# Heavy-chain replacements in an antibody Fv against an Actinomycetes PEP-utilizing enzyme

The target is a PEP-utilizing enzyme from Actinomycetes, possibly one domain of it: MSTPHPEAAPGEVLLTGIAAGPGTAVGPARIVGGPDDFARFRPGDVLVCRTTSPAWTPLLATACAVVTETGGLSAHAAIVARELGIPAVVAAPKAMITLTDGLLVRVDGTRGHVAVPNAGRI

The starting Fv is: VH: EVQLVESGGGLVQPGGSLRLSCAASGFSLSLWGMNWVRQAPGKGLEWVGQILVIPLSTTTHYAESVKGRFTISRDDSKNSLYLQMNSLKTEDTAVYYCARYNRRKNMVDYWGQGTTVTVSS VL: DIVMTQTPLSLSVTPGQPASISCKSSQSLVNKNGINLLNWVLQKPGQSPQRLIYEAEKRASGVPDRFSGSGSGTDFTLKISRVEAEDVGVYYCMQIYKGVTFGQGTKLEIK

A model of the two together, with the target as the first chain:
């Protein structure tokens, strides 16, 4: 499918969506399509998925940020992210194919951006 | 508004059993770690155990003094935490608190009012 | 188990004067990210414990700035720059690095 942007500049915006949970976090993107992917999720990962439901609660509870392709300010992922105080970008079209699994990303839930981390960040 | 309300305390004989409840409101219990902490009359605080969220499920840990006798569980549909206490001893006499753990701040941030357990013959 | 030792166990302070409480752990409380996993809590007379300091040095929401925490590794200090009557109670340090362990408590009184 698509590959990461090998020449993406620090700070470059990769995705835009709805700003659904304020703040910023940096972590590896973890593309989770369903329960078969749950075992790959590690605490501190950025959860990247189409949508969430109560079955996804342990992933959300341990994520550093969440990015969804659908939903709005009242979506499950958005509500949970705000309760936990983690950044959330929802309704970001094609997030699961635009982001590469394991790619280090900066999630800016205040602006609704998913971006390349700033220079000097790992 | 975050609130934690313990209940189920009372008088019980040594060797008996009791189940404590902690009703949570203002937050979803399934998203947060929780602790049980007790305080014997005139004494300091003593940790009893915890239930923590991990990516696939939950995990529980207990103080050595209660391991094998006490069990922590929760019911997400009732937003309630439980402490099942079996084989009770007089040294289990205490006020029992539930307390919420915030993993992102590394902080125990909210405490209930406590419920009193008295183990006496 | 990690042992937490507080000194002093009792403190009597004139209003407006500073107070200092020491907490020592039997092993380092620094995690792999360099964070000290130590809380301070206050139990006022007849009340439940309440949060005060987290990560050794950060004030919890609503805690007055006269409270400050410091220290790293095994040695930690809670300071109150100017003690007020509402500060009366028992102060506990609490490690959350491996399980949870409390210090013995320090009773603060006004004289």
């Amino acid at each position: 499918m698509s590959t990461p942007h090998p020449e993406a500049a620090p700070g470059e915006v990769l995705l835009t969506g709805i700003a659904a949970g304020p703040g910023t976090a940096v972590g590896p993107a973890r593309i989770v399509g369903g329960p078969d992917d749950f075992a790959r999720f590690r605490p501190g990962d950025v959860l990247v998925c189409r949508t969430t439901s109560p079955a996804w609660t342990p992933l959300l509870a341990t994520a550093c940020a969440v990015v969804t392709e659908t939903g709005g300010l009242s979506a499950h992922a958005a509500i949970v992210a705000r309760e936990l105080g983690i950044p959330a970008v929802v309704a970001a079209p094609k997030a699961m194919i635009t982001l590469t699994d394991g790619l280090l990303v900066r999630v800016d839930g205040t602006r609704g951006h998913v971006a390349v981390p700033n220079a000097g960040r790992i | 508004e975050v609130q934690l309300v313990e209940s189920g305390g009372g008088l019980v004989q040594p060797g008996g059993s009791l189940r404590l409840s902690c009703a949570a409101s203002g937050f979803s219990l399934s998203l947060w770690g929780m602790n049980w902490v007790r305080q014997a009359p005139g004494k300091g605080l003593e940790w009893v155990g915890q239930i923590l969220v991990i990516p696939l499920s939950t995990t529980t840990h207990y103080a050595e003094s209660v391991k094998g006798r006490f069990t922590i569980s929760r019911d997400d549909s009732k937003n309630s935490l439980y402490l099942q206490m079996n084989s009770l001893k007089t040294e289990d006499t205490a006020v029992y608190y539930c307390a919420r753990y915030n993993r992102r701040k590394n902080m125990v941030d909210y405490w209930g009012q406590g419920t009193t357990v008295t183990v006496s013959s | 188990d990690i042992v937490m030792t507080q000194t002093p166990l009792s403190l009597s302070v004139t209003p407006g004067q500073p107070a200092s409480i020491s907490c020592k752990s039997s092993q380092s409380l620094v995690n792999k990210n360099g964070i000290n996993l130590l809380n301070w809590v206050l139990q006022k007379p007849g009340q439940s414990p309440q949060r005060l300091i987290y990560e050794a040095e950060k004030r919890a929401s609503g805690v007055p700035d006269r409270f400050s925490g410091s220290g790293s590794g095994t040695d930690f200090t809670l300071k109150i720059s100017r003690v007020e009557a509402e500060d009366v109670g028992v102060y506990y340090c609490m490690q959350i690095y491996k399980g949870v362990t409390f210090g013995q408590g320090t009773k603060l009184e006004i004289k």

The site is largely helical. It includes target Phe38 and Ala39, a stretch from Thr57 to Thr62, and Val80, Glu83 and Leu84, with loops contributing Phe41 to Gly44, Ala63 and Ile86. The starting contacts come from the heavy-chain CDRs rather than any light-chain residue. Numbering is sequential along each chain and follows no antibody scheme.

All structures and binding outcomes here are computed predictions, not measurements. Each mutant is built on and compared with the best design so far, called the template.

## Heavy-chain Arg104Phe

Versus the template, the Arg104Phe mutant is predicted to be a far weaker binder. In CDR-H3, the arginine hydrogen-bonds to the backbone of target Ala61 and Ala63 while lying against Leu84 and Ile86. The mutant cannot be placed reliably, but phenylalanine's lack of hydrogen-bond donors is a likely problem.

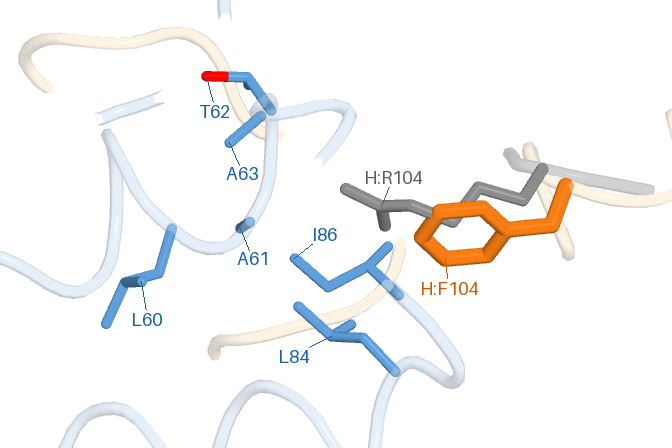
Heavy-chain Arg104Phe, with the old side chain gray, the new one orange, and target residues including Ala61, Ala63 and Ile86 blue. In every panel, a dashed line is a polar contact in that particular model; some don't hold up in repeat predictions, and the text doesn't count them.

## Heavy-chain Ser57Val

The modelled interface after Ser57Val is far less stable. This CDR-H2 serine only grazes target Pro58, and no dependable binding mode emerges with valine, so contacts do not explain the loss. A β-branched side chain may be incompatible with the loop's shape.

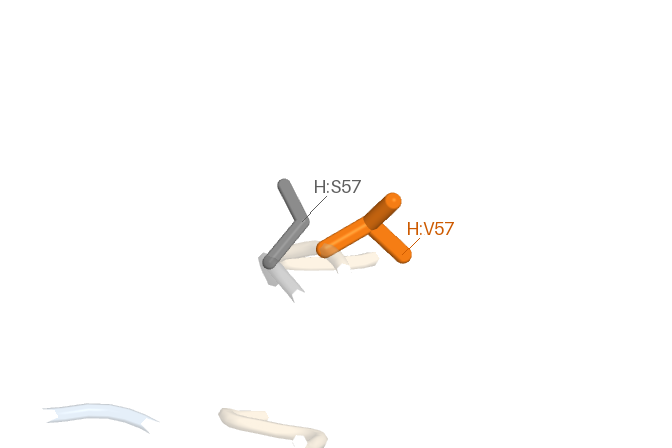
Heavy-chain Ser57Val, with no target residue near enough to be drawn.

## Heavy-chain Arg104Trp

Arg104Trp is predicted to render the Fv much less potent at binding the target. The mutant's position on the enzyme is uncertain. Tryptophan does have an NH donor, but its large, rigid ring probably fits poorly where arginine reaches the backbone of target Ala61 and Ala63.

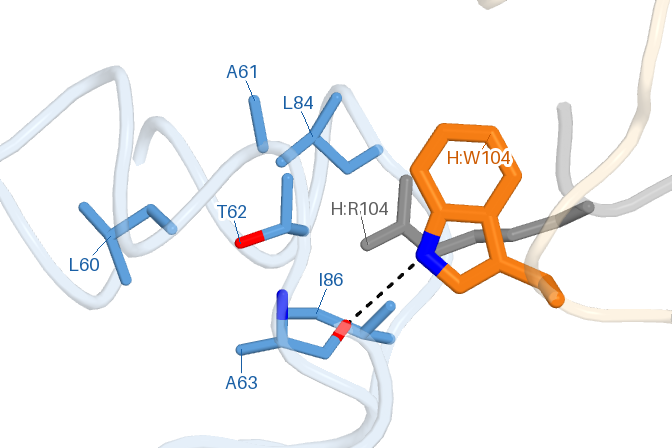
Heavy-chain Arg104Trp beside target Leu60 to Ala63, Leu84 and Ile86.

## Heavy-chain Arg103Tyr

Compared with the template, the Arg103Tyr mutant is expected to bind far more weakly. This CDR-H3 arginine rests against target Thr62. With tyrosine there is no trustworthy complex to inspect, leaving open whether lost charge, lost flexibility or the ring's bulk is responsible.

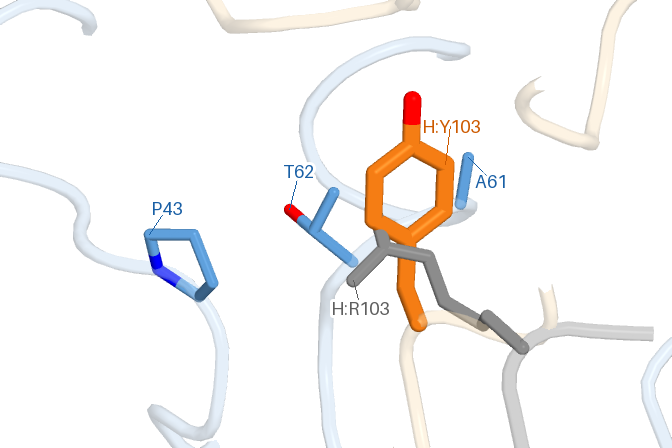
Heavy-chain Arg103Tyr with target Pro43, Ala61 and Thr62.

## Heavy-chain Pro55Gln

After Pro55Gln, the interface is computed to be much less stable. The CDR-H2 proline sits against target Phe41 and Pro43, whereas the mutant finds no well-defined orientation. Proline offers a compact nonpolar surface and restrains the backbone, and a flexible, polar glutamine presumably does neither job well.

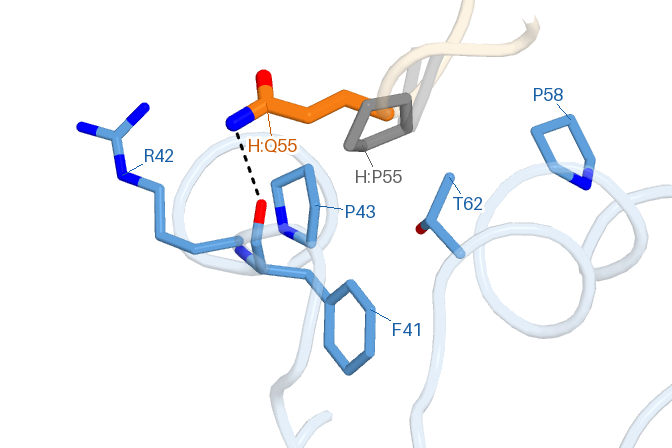
Heavy-chain Pro55Gln with target Phe41, Arg42, Pro43, Pro58 and Thr62.

## Heavy-chain Ser28Thr

Ser28Thr makes the Fv a more potent binder in the prediction. Both residues hydrogen-bond to target Glu83 through backbone and side chain, and elsewhere heavy-chain Pro55 gains contact with target Arg42. Threonine's extra methyl may help hold the hydroxyl in position, though the local contacts show no clear cause. This mutant replaces the starting design as the template.

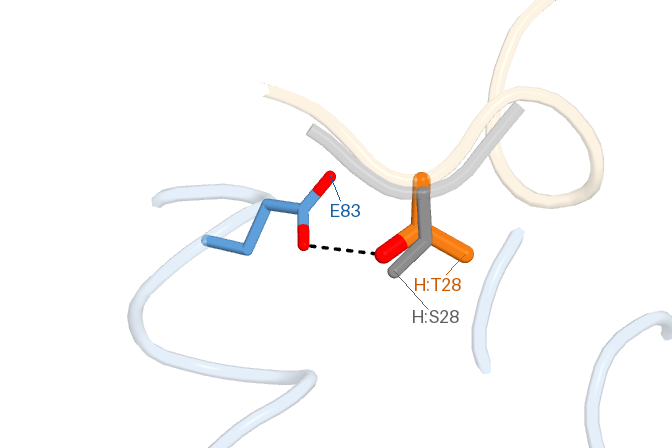
Heavy-chain Ser28Thr next to target Glu83.

## Heavy-chain Ser30Arg and Arg104Thr

Versus the template, the mutant with Ser30Arg and Arg104Thr is predicted to be much the weaker binder. Heavy-chain Ser30 only brushes target Thr57, while Arg104 in this template bonds to the backbone of target Leu60, Ala61 and Ala63. The mutant has no reliable placement. Threonine may be too short for those bonds, or the new arginine may crowd CDR-H1; the effects cannot be separated.

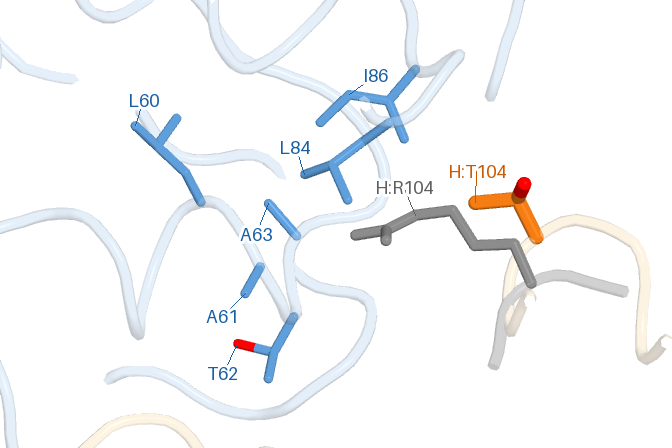
Heavy-chain Arg104Thr with target Leu60 to Ala63, Leu84 and Ile86.

## Heavy-chain Leu31Val and Arg103Lys

The interface after Leu31Val and Arg103Lys is expected to be far less stable. Heavy-chain Leu31 nestles among target Thr57, Ala61, Val80, Glu83 and Leu84, and heavy-chain Arg103 meets target Thr62. Both replacements look conservative, yet no convincing complex results. Valine's shorter reach, lysine's lack of a guanidinium group, or both could be to blame.

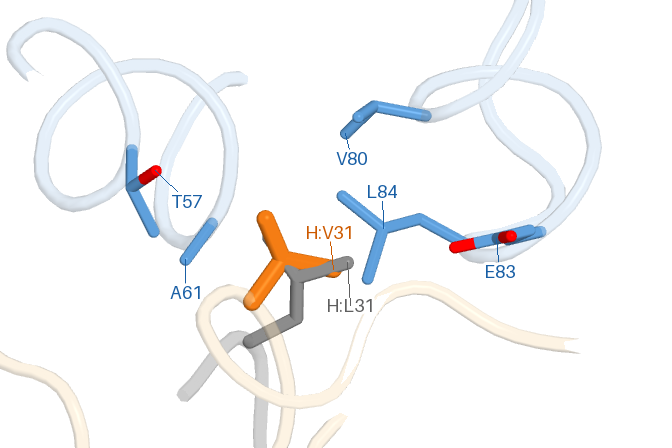
Heavy-chain Leu31Val among target Thr57, Ala61, Val80, Glu83 and Leu84.

## Heavy-chain Leu56Ile and Arg104His

Together, Leu56Ile and Arg104His are predicted to render the Fv more potent at binding. Isoleucine keeps leucine's contact with target Ala39 but gives up Phe38. Histidine stays against target Ile86, without arginine's backbone hydrogen bonds or its contact with Leu84. Meanwhile, heavy-chain Pro55 picks up target Thr62.

These mostly reduced contacts do not explain the gain. Histidine, compact and polar, may suit a spot where larger aromatics do not, but neither replacement can be credited alone. Both join Thr28 in the template.

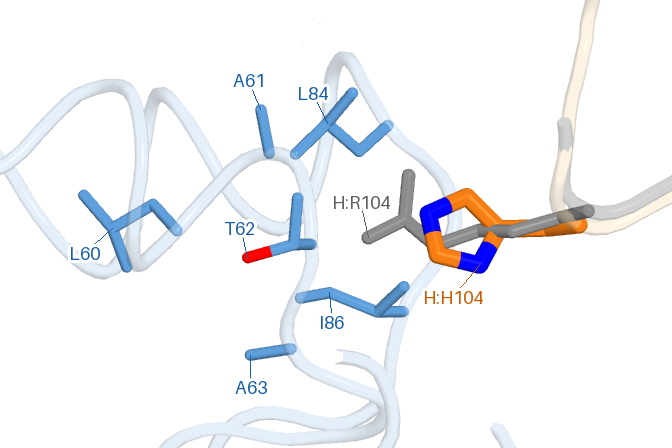
Heavy-chain Arg104His beside target Leu60 to Ala63, Leu84 and Ile86.

## Heavy-chain Pro55Ser

Against the template, the Pro55Ser mutant is computed to be a far weaker binder. Proline fits closely against target Phe41, Arg42, Pro43 and Thr62, while serine merely skims the area. Heavy-chain Val53 also loses its packing with target Pro58. As with glutamine, the result suggests that the proline ring both fills space and organizes CDR-H2.

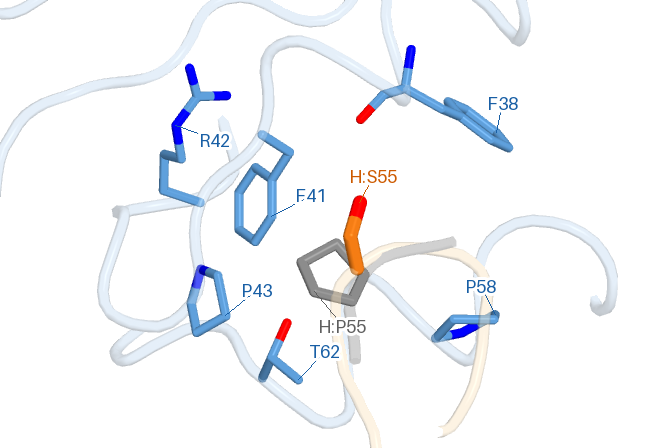
Heavy-chain Pro55Ser with target Phe38, Phe41 to Pro43, Pro58 and Thr62.

## Heavy-chain Phe27Tyr and Leu31Ile

With Phe27Tyr and Leu31Ile, the modelled interface is less stable. Either ring at heavy-chain position 27 has only glancing contact with target Glu83. Isoleucine keeps target Glu83 and Leu84 but trades Thr57 and Val80 for Ala61, which leucine no longer presses against in this template.

Heavy-chain His104 gains contact with target Leu84, but heavy-chain Trp32 loses its hydrogen bond to target Glu83. The changed branching may shift CDR-H1, although tyrosine could also contribute.

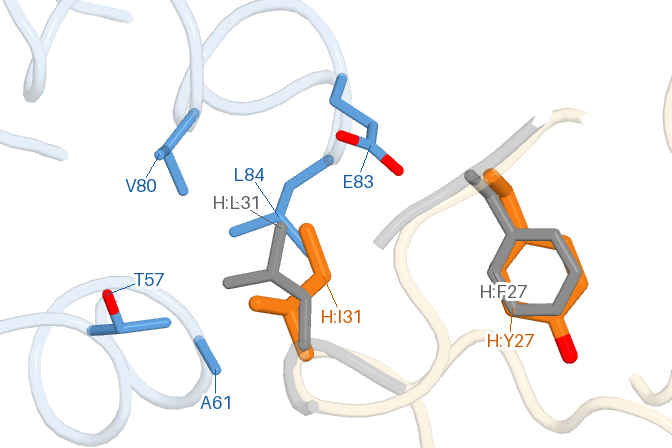
Heavy-chain Leu31Ile and Phe27Tyr with target Thr57, Ala61, Val80, Glu83 and Leu84.

## Heavy-chain Phe27Leu and Leu31Glu

Phe27Leu and Leu31Glu are expected to leave the Fv far less potent at binding. The bound arrangement is unresolved, but glutamate would bring a negative charge close to target Glu83 and the nonpolar Val80 and Leu84. Heavy-chain Phe27 hardly meets the target, though losing its ring could disturb the loop from within.

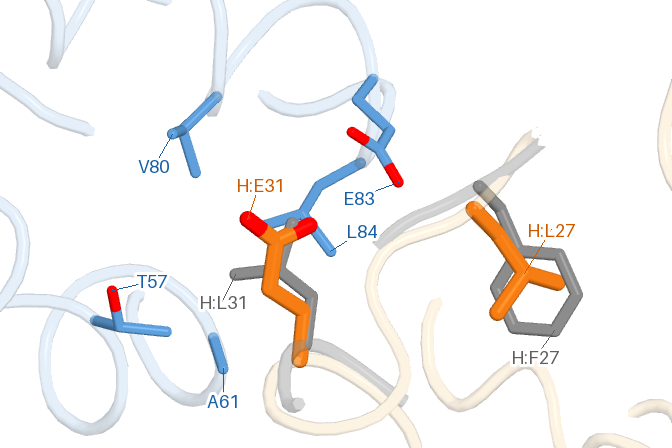
Heavy-chain Leu31Glu and Phe27Leu laid onto the template's pose, with target Thr57, Ala61, Val80, Glu83 and Leu84.

## Heavy-chain Thr28Val

Versus the template, the Thr28Val mutant is predicted to be the weaker binder. Valine retains the backbone hydrogen bond to target Glu83 and lies against that residue, but the side-chain bond is gone. Since valine and threonine have nearly the same shape, the hydroxyl is probably what matters.

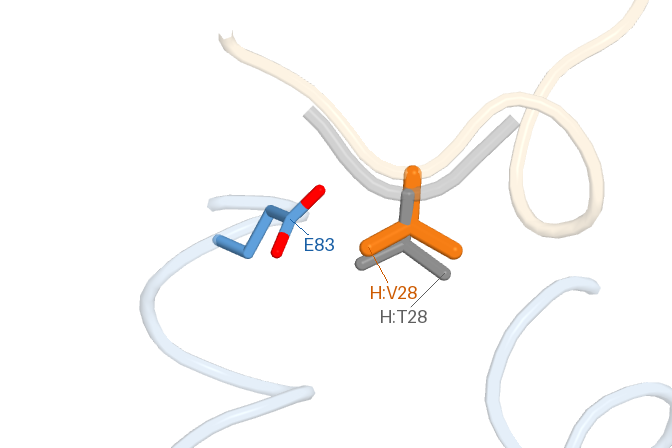
Heavy-chain Thr28Val next to target Glu83.

## Heavy-chain Leu31Asn and Arg103Thr

The computed interface after Leu31Asn and Arg103Thr is far less stable. In the template, the leucine contacts target Thr57, Val80, Glu83 and Leu84, and the arginine both touches target Thr62 and hydrogen-bonds to its backbone. The mutant's geometry is too uncertain to read. Asparagine may be too polar for the first role, threonine too short for the second, or both.

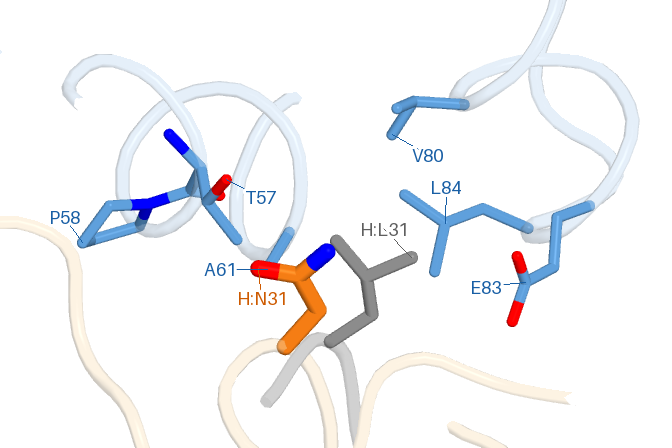
Heavy-chain Leu31Asn laid onto the template's pose, with target Thr57, Pro58, Ala61, Val80, Glu83 and Leu84.

## Heavy-chain Ser57Gly

Ser57Gly is predicted to make the Fv more potent at binding the target. Serine has no consistent target contact in this template, and glycine only just reaches target Pro58, so direct contact explains little. Taken with the valine result, this suggests that CDR-H2 benefits from less bulk or more backbone freedom here. Glycine is kept.

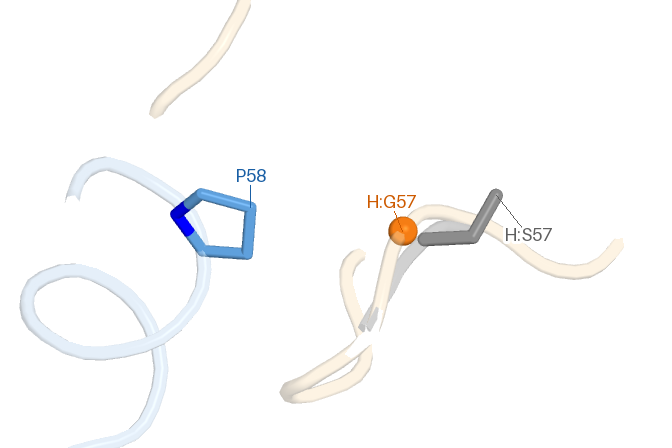
Heavy-chain Ser57Gly near target Pro58.

## The design with heavy-chain Ser28Thr, Leu56Ile, Ser57Gly and Arg104His

The best design overall carries these four replacements and is predicted to bind far better than the starting Fv, with a confidently modelled interface.

Its sequence is: VH: EVQLVESGGGLVQPGGSLRLSCAASGFTLSLWGMNWVRQAPGKGLEWVGQILVIPIGTTTHYAESVKGRFTISRDDSKNSLYLQMNSLKTEDTAVYYCARYNRHKNMVDYWGQGTTVTVSS VL: DIVMTQTPLSLSVTPGQPASISCKSSQSLVNKNGINLLNWVLQKPGQSPQRLIYEAEKRASGVPDRFSGSGSGTDFTLKISRVEAEDVGVYYCMQIYKGVTFGQGTKLEIK

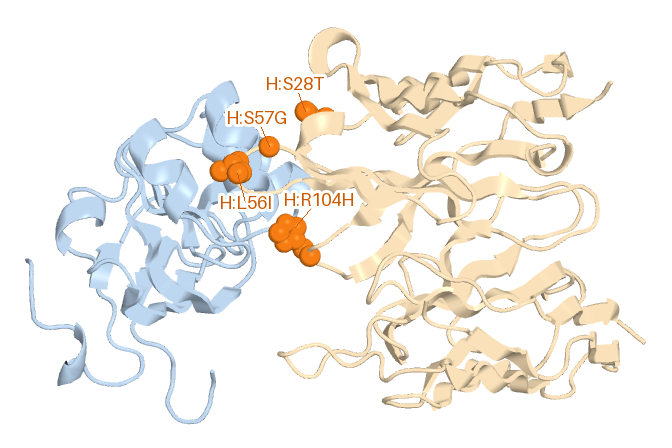
The final complex, with the target pale blue, the Fv pale orange and side chains that differ from the start as orange spheres.

## What this target wants from a binder

In CDR-H1, the predictions favor hydrogen-bond donors around target Glu83: a hydroxyl at heavy-chain position 28, preferably threonine's, and the ring NH of Trp32. Alongside them, heavy-chain Leu31 covers the patch around target Val80 and Leu84.

In CDR-H2, they favor compact nonpolar residues, with heavy-chain Val53 against target Pro58 and Ala61, and heavy-chain Pro55 against target Phe41 to Pro43 and Thr62. Glycine is preferred at heavy-chain position 57. Ile56 is not among the loop's main final contacts, and its own contribution is unknown.

In CDR-H3, they favor polar side chains that reach the target backbone. In the final complex, heavy-chain Arg103 bonds to target Thr62, and heavy-chain His104 bonds to target Ala61 while resting on Ile86.

On the heavy chain, the predictions argue against removing the hydroxyl at 28, polar substitutes for Pro55, valine at 57, tyrosine at 103, and phenylalanine or tryptophan at 104. They also favor leaving Leu31 alone, with the caveat that every replacement there comes paired with another change.